# Tuning a minibinder for an archaeal MCM winged-helix domain

A valine sits at the end of a helix, offering a small nonpolar knob on a surface it shares with arginines. This is the binding site on our target, an MCM winged-helix domain-containing protein from Candidatus Bathyarchaeota archaeon. The sequence used here may be just one domain of that protein.

Target sequence: MKKSLEQVGIDLASGKFDIDILMTGKPKSVRDKLQVLISIIVEAEKTVGMIREGALYERLETEYDIQKMEASNLLNQLIKDGMIYSPRPGYFKKT

The binder is a 64-residue miniprotein that meets the target with a loop and two helices.

Starting design: QNNQSSFSLPELEGMEPDALEMIAEKEAEIAAAGGSPDSAALKRELRQYKRNLRRVRRLIKRAQ

Folding the sequences together gives this model.
Amino acid sequence: MKKSLEQVGIDLASGKFDIDILMTGKPKSVRDKLQVLISIIVEAEKTVGMIREGALYERLETEYDIQKMEASNLLNQLIKDGMIYSPRPGYFKKT
Amino acid sequence: QNNQSSFSLPELEGMEPDALEMIAEKEAEIAAAGGSPDSAALKRELRQYKRNLRRVRRLIKRAQ
Repeated sequence: MKKSLEQVGIDLASGKFDIDILMTGKPKSVRDKLQVLISIIVEAEKTVGMIREGALYERLETEYDIQKMEASNLLNQLIKDGMIYSPRPGYFKKT
Repeated sequence: QNNQSSFSLPELEGMEPDALEMIAEKEAEIAAAGGSPDSAALKRELRQYKRNLRRVRRLIKRAQ
């Protein structure tokens, strides 16, 4: 579990280039989809402070073709790994 | 038009009530703290939350 978190975190340091490529196309790997999910949460945090779950699903579906079922699984993985948390029911923020 | 926020108007409109609620909750937390040493950090967060609300409102206005 903690090794998975470190892999995602390490890829963030090198992954700006990968994220830029993904932002011009669609993410294909689970790792790339997790990076997209984290970037949306971080951007929302800078805008309003945290993100509502429904808004996150809507954006993942419309901008990245990531359906709600898959988005939910990715979100749960980030919560289990401690990368994000829910300060309020139905909202998420980066740890 | 292609500003730093990529959120759509509906997304931004949904964020405004969230920002207001965050401010109200932080104000209550500060009142409950009663001037304790921790209140300075809470007040700093409140200022950030108020800046966030202004940012959301500005983005909504631009998107209209």

All structures here are computed, and each change in binding is judged by how a structure prediction model scores the interface, with nothing measured in the lab.

The valine is the target's V48, and in the starting model the binder's M15, N52 and V56 gather around it. The binder's F7 lies against the target's E43, A44 and R59. Acidic side chains along binder helix 1 pair with the target's arginines: E11 with R59, D18 with R52, and both E21 and E25 with R88.

A script chooses the replacements, which are always in the binder. Each variant is made from the best design so far, called the template, and is compared with it.

1. Q: What does F7Y do in the binder's loop? A: The variant is predicted to bind worse, and the starting design remains the template. F7 rests its ring against the target's E43, A44 and R59. Tyrosine adds only a hydroxyl, yet the model no longer places the binder with confidence. The polar group may be awkward to accommodate, though there are no reliable new contacts to show it.

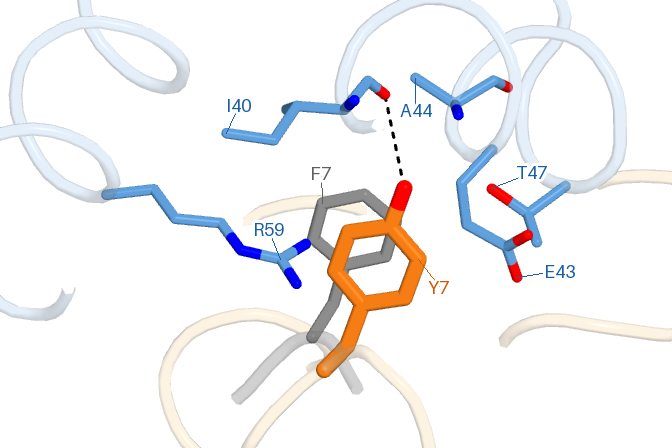
F7Y, with the old side chain in gray, the new one in orange, and target residues including E43, A44 and R59 in blue. These views use one predicted model apiece and draw its polar contacts as dashes; the text goes by what most predictions agree on, which may be fewer bonds.

2. Q: How does D18S+V56K fare, with a replacement in each helix? A: It is inferior by the score and is dropped. In the template, D18 forms a salt bridge with target R52 and a hydrogen bond with target Y91, while V56 leans on target T47 and V48. Serine gives up the negative charge, and lysine brings a positive one to a largely nonpolar contact. Either could explain why the variant has no dependable docking position.

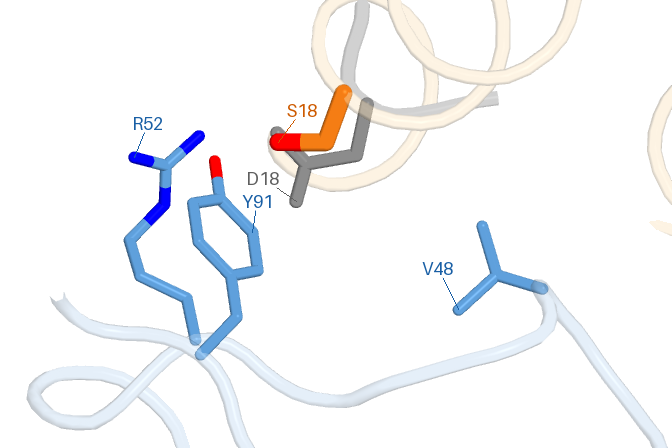
D18S overlaid on the template's pose, near target V48, R52 and Y91.

3. Q: What happens when F7R puts a charge in the loop? A: The variant is less likely to bind, by the model, so F7 stays. Its placement on the target is uncertain. Since the original ring lies against target R59, a reasonable inference is that arginine trades useful packing for repulsion between like charges.

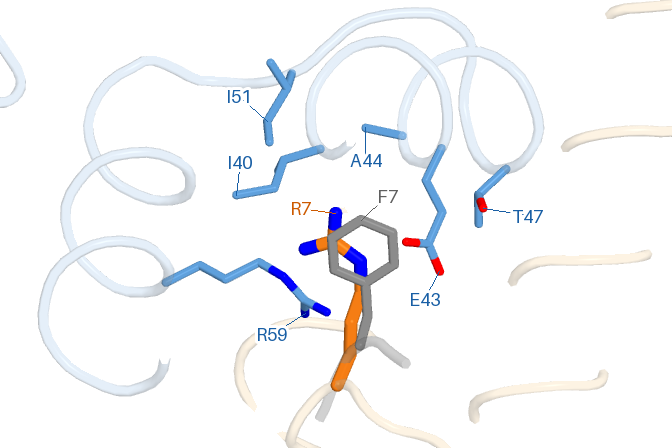
F7R overlaid on the template's pose, with target E43, A44 and R59 among the residues drawn.

4. Q: What comes of D18A+M22F, both in helix 1? A: The pair is predicted to diminish binding, and neither replacement is kept. Alanine cannot reproduce the polar bonds from D18 to target R52 and Y91. Phenylalanine puts a rigid ring where the flexible M22 meets target M50. The model finds no convincing complex, and the cost of lost charge cannot be separated from that of added bulk.

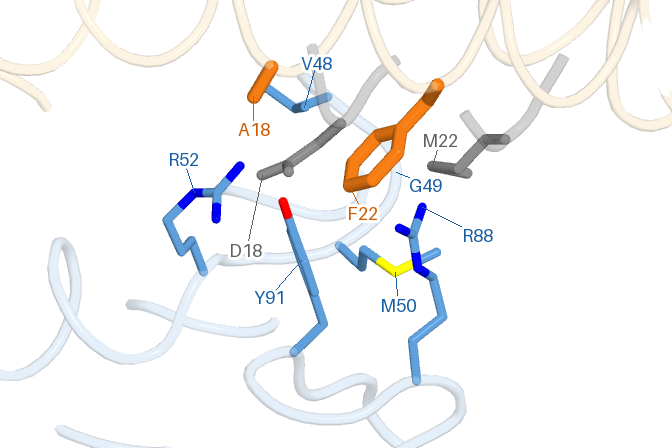
D18A+M22F beside target V48, M50, R52, R88 and Y91.

5. Q: How does helix 1 take E25P? A: This variant is predicted to bind worse and is set aside. E25 makes a salt bridge with target R88, which proline cannot do. Proline also lacks the backbone hydrogen that a helix uses to hold itself together. Both effects may contribute, but the predicted complex is too uncertain to tell.

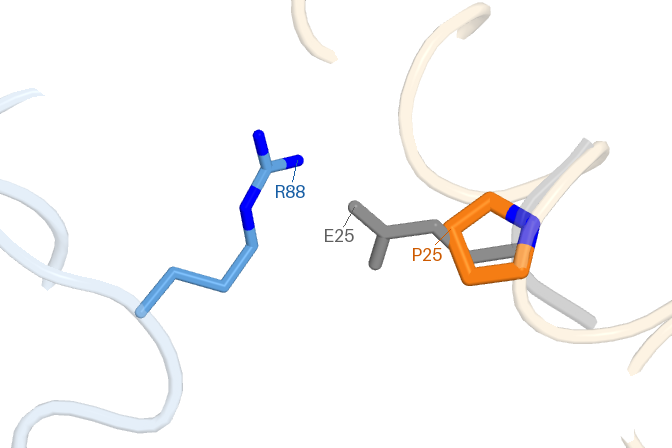
E25P overlaid on the template's pose, next to target R88.

6. Q: What is the effect of F7K+A19M, in the loop and helix 1? A: By the score it is inferior, leaving the template unchanged. Lysine removes the ring that lies on target E43, A44 and R59, and may repel that arginine. A19 only grazes target V48, and methionine would need more room there. With no trustworthy arrangement of the two chains, the blame cannot be assigned to either replacement.

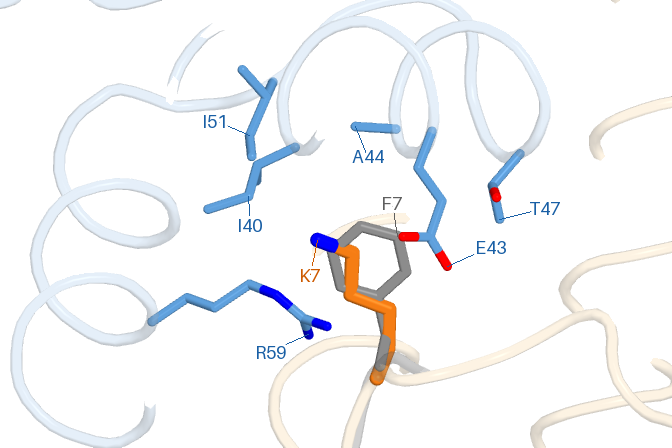
F7K overlaid on the template's pose, near target E43, A44, T47 and R59.

7. Q: What does M15H change in helix 1? A: It makes binding less likely, by the model, and is not carried forward. M15 makes a nonpolar contact with target V48, whereas the histidine variant cannot be positioned reliably. A polar imidazole ring is plausibly a poorer partner for the methyl groups of valine.

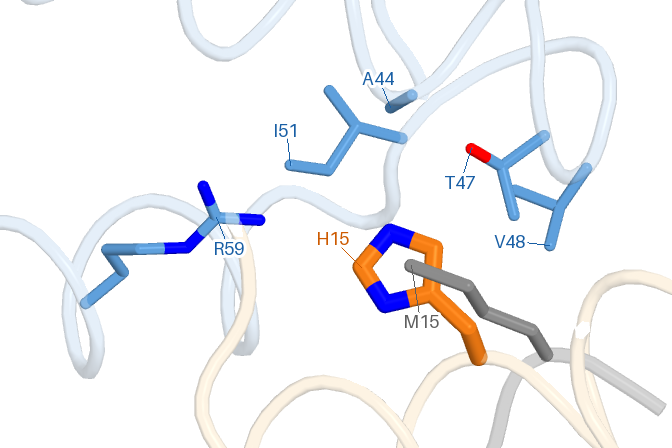
M15H with nearby target residues, including A44, T47 and V48.

8. Q: What happens when E25D shortens a side chain in helix 1? A: The variant is predicted to bind better and becomes the template. Aspartate keeps the salt bridge that glutamate makes with target R88, so the contacts alone do not explain the gain. One possibility is that the shorter side chain gives up less freedom of movement when it pairs with the arginine.

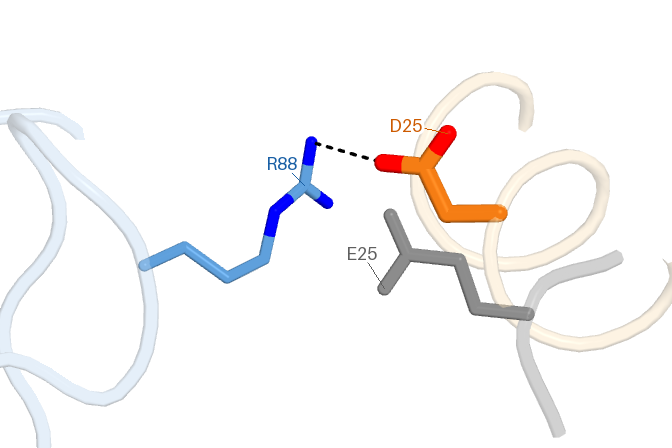
E25D beside target R88.

9. Q: How does F7N+E11Q compare with the new template? A: It is far inferior by the score and is discarded. The binder's F7 and E11 both lie against target R59, and E11 also forms a salt bridge with it. The amides remove the aromatic surface and the negative charge together, and the model settles on no clear docking position. A loosened hold on R59 is a plausible cause, though each replacement's share is unknown.

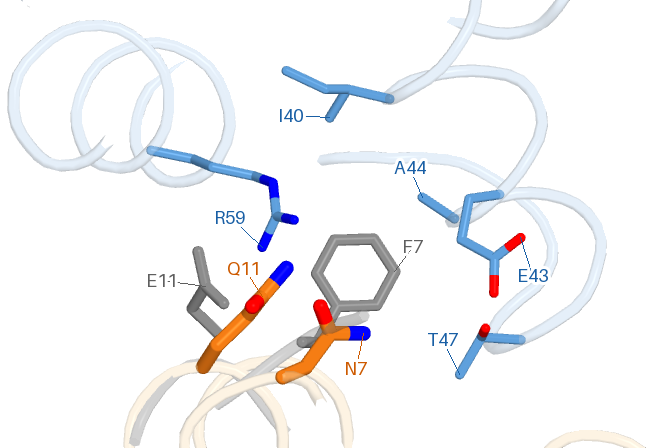
F7N+E11Q overlaid on the template's pose, near target E43, A44 and R59.

10. Q: What does A19I do in helix 1? A: It is predicted to diminish binding sharply, so alanine stays. A19 just brushes target V48, which might look like a gap to fill, but the isoleucine variant yields no credible complex. The branched side chain may crowd the interface, and it also favors a helix less than alanine does. A light contact need not mean there is spare room.

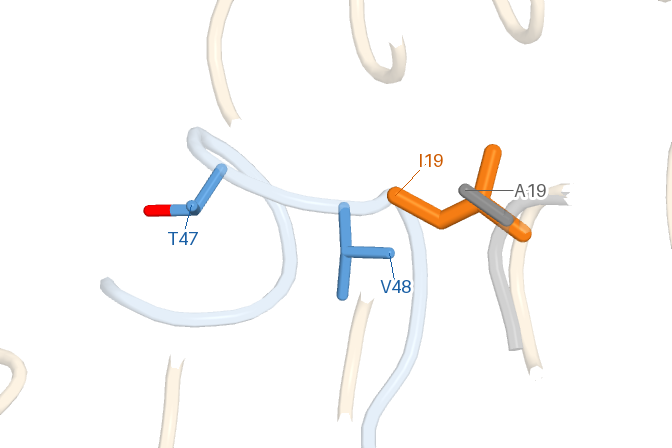
A19I overlaid on the template's pose, beside target T47 and V48.

11. Q: What follows from D25E+N52Y, which alters both helices? A: The variant is much less likely to bind, by the model, and the template keeps D25 and N52. D25 pairs with target R88, while N52 touches target V48 and hydrogen bonds to its backbone. Restoring glutamate makes this variant the starting design plus N52Y. Since the start has a well-defined pose and this variant does not, suspicion falls on the tyrosine, which may be too large to sit close to that backbone.

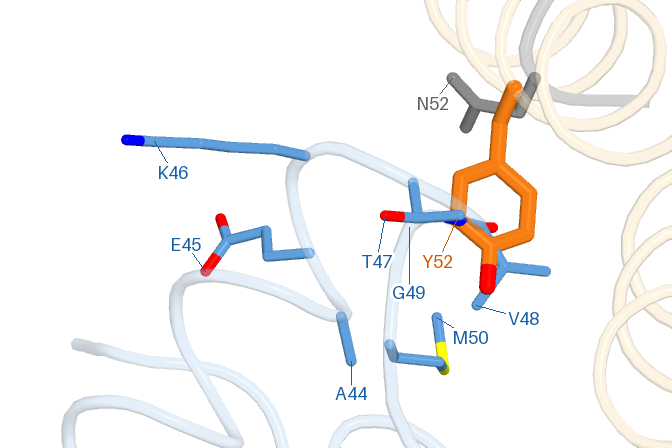
N52Y overlaid on the template's pose, near target T47, V48 and G49.

12. Q: How does M22L fare in helix 1? A: It is predicted to boost binding greatly, and it joins D25 in the template. Before the replacement, M22 spreads across target G49, M50 and R88. Leucine rests only on M50, and the binder's M15 also loses a contact with target T47, so added contacts cannot account for the gain. Perhaps the compact, less flexible leucine fits against M50 more readily.

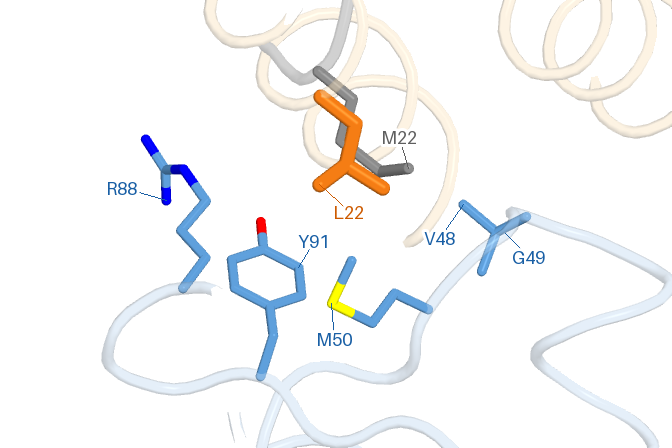
M22L with target V48, G49, M50, R88 and Y91.

13. Q: What does D18Q do in the same helix? A: The variant is predicted to bind far worse, and D18 is retained. Aspartate nestles against target R52 and Y91, with a salt bridge to the first and a hydrogen bond to the second. Glutamine still touches R52, but the salt bridge and the contact with Y91 are gone. Because position 18 changes alone here, this is the clearest evidence that a short, negatively charged side chain suits it.

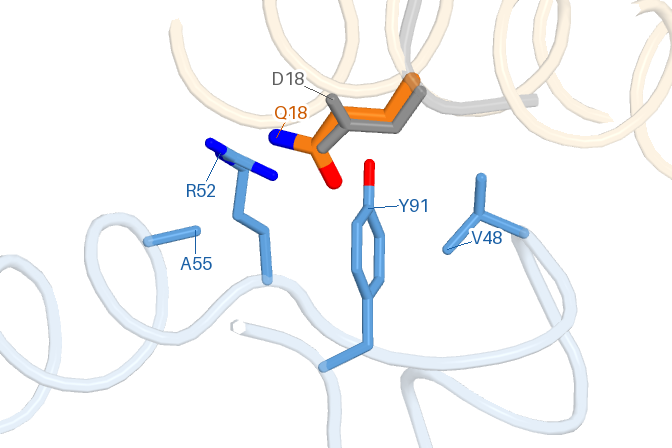
D18Q beside target V48, R52, A55 and Y91.

14. Q: What is the result of M15F+D25N, both in helix 1? A: The pair is superior by the score, and both replacements enter the template. M15 touches target V48, and phenylalanine extends that contact to target T47. N25 still lies against target R88 but no longer forms a salt bridge. Broader packing by the ring may outweigh the lost charge, or the charge may matter little here. Neither replacement is tested alone, so the credit belongs to the pair.

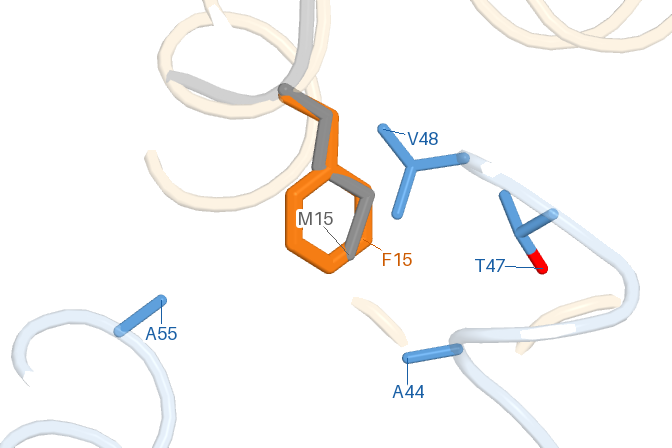
M15F with target A44, T47, V48 and A55.

15. Q: How does the design respond to E11P+L59A, one in each helix? A: It becomes far less likely to bind, by the model, and both replacements are rejected. Proline removes the salt bridge from E11 to target R59 and may distort helix 1. The binder's L59 has only a glancing contact with target T47, though it could also support the binder's own fold. The variant's docking is unresolved, and either replacement could contribute.

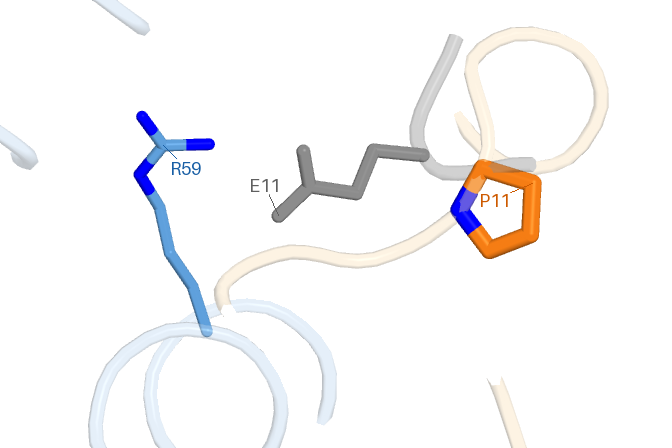
E11P overlaid on the template's pose, next to target R59.

16. Q: What happens when F7W enlarges the ring in the loop? A: The variant is predicted to bind about as well as the template, which keeps F7. Tryptophan preserves the contacts with target E43, A44 and R59 and adds a hydrogen bond to target T47, with no clear benefit. There is evidently room for a larger ring with a polar atom, so tyrosine's earlier result may reflect where its hydroxyl points.

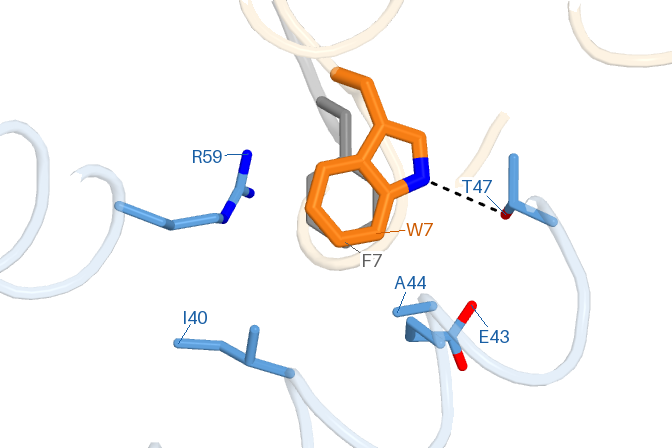
F7W with target I40, E43, A44, T47 and R59.

The best design overall is variant 14, which differs from the start by M15F+M22L+E25N, with position 25 passing through aspartate on the way. It is predicted to bind far better than the starting design, and the model is confident in its interface.

Final design: QNNQSSFSLPELEGFEPDALELIANKEAEIAAAGGSPDSAALKRELRQYKRNLRRVRRLIKRAQ

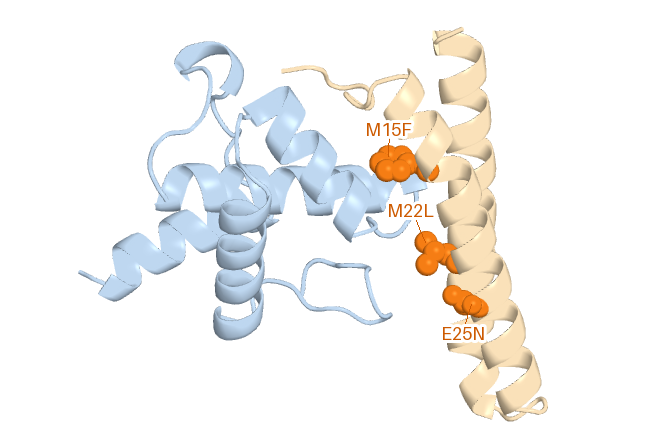
The final complex, with the target in pale blue, the binder in pale orange, and the side chains changed by M15F+M22L+E25N as orange spheres.

## What this target wants from a binder

The predictions favor close, mostly nonpolar packing around the target's T47, V48 and M50. In the final model, the binder's F15, N52 and V56 surround T47 and V48, its Y49 touches target G49, and its L22 rests on target M50 and Y91. Leucine at binder position 22 gives the largest predicted gain. Position 15 does well with methionine or phenylalanine, while positions 19 and 52 appear best left as alanine and asparagine.

Around that patch, the predictions favor a suitable partner for each target arginine. R59 takes phenylalanine or tryptophan at binder position 7, alongside the binder's E11, whose role is never tested alone. R52 and nearby target Y91 take aspartate at binder position 18, supported by the binder's E21. R88 appears to suit a short polar side chain at binder position 25, and the best design manages without a charge there.

The replacements to avoid, by these predictions, are tyrosine or arginine at binder position 7, histidine at 15, glutamine at 18, isoleucine at 19, proline at 25 and probably tyrosine at 52. Lysine or asparagine at 7, loss of the acid at 11 and lysine at 56 are also suspect, although each appears only alongside another replacement.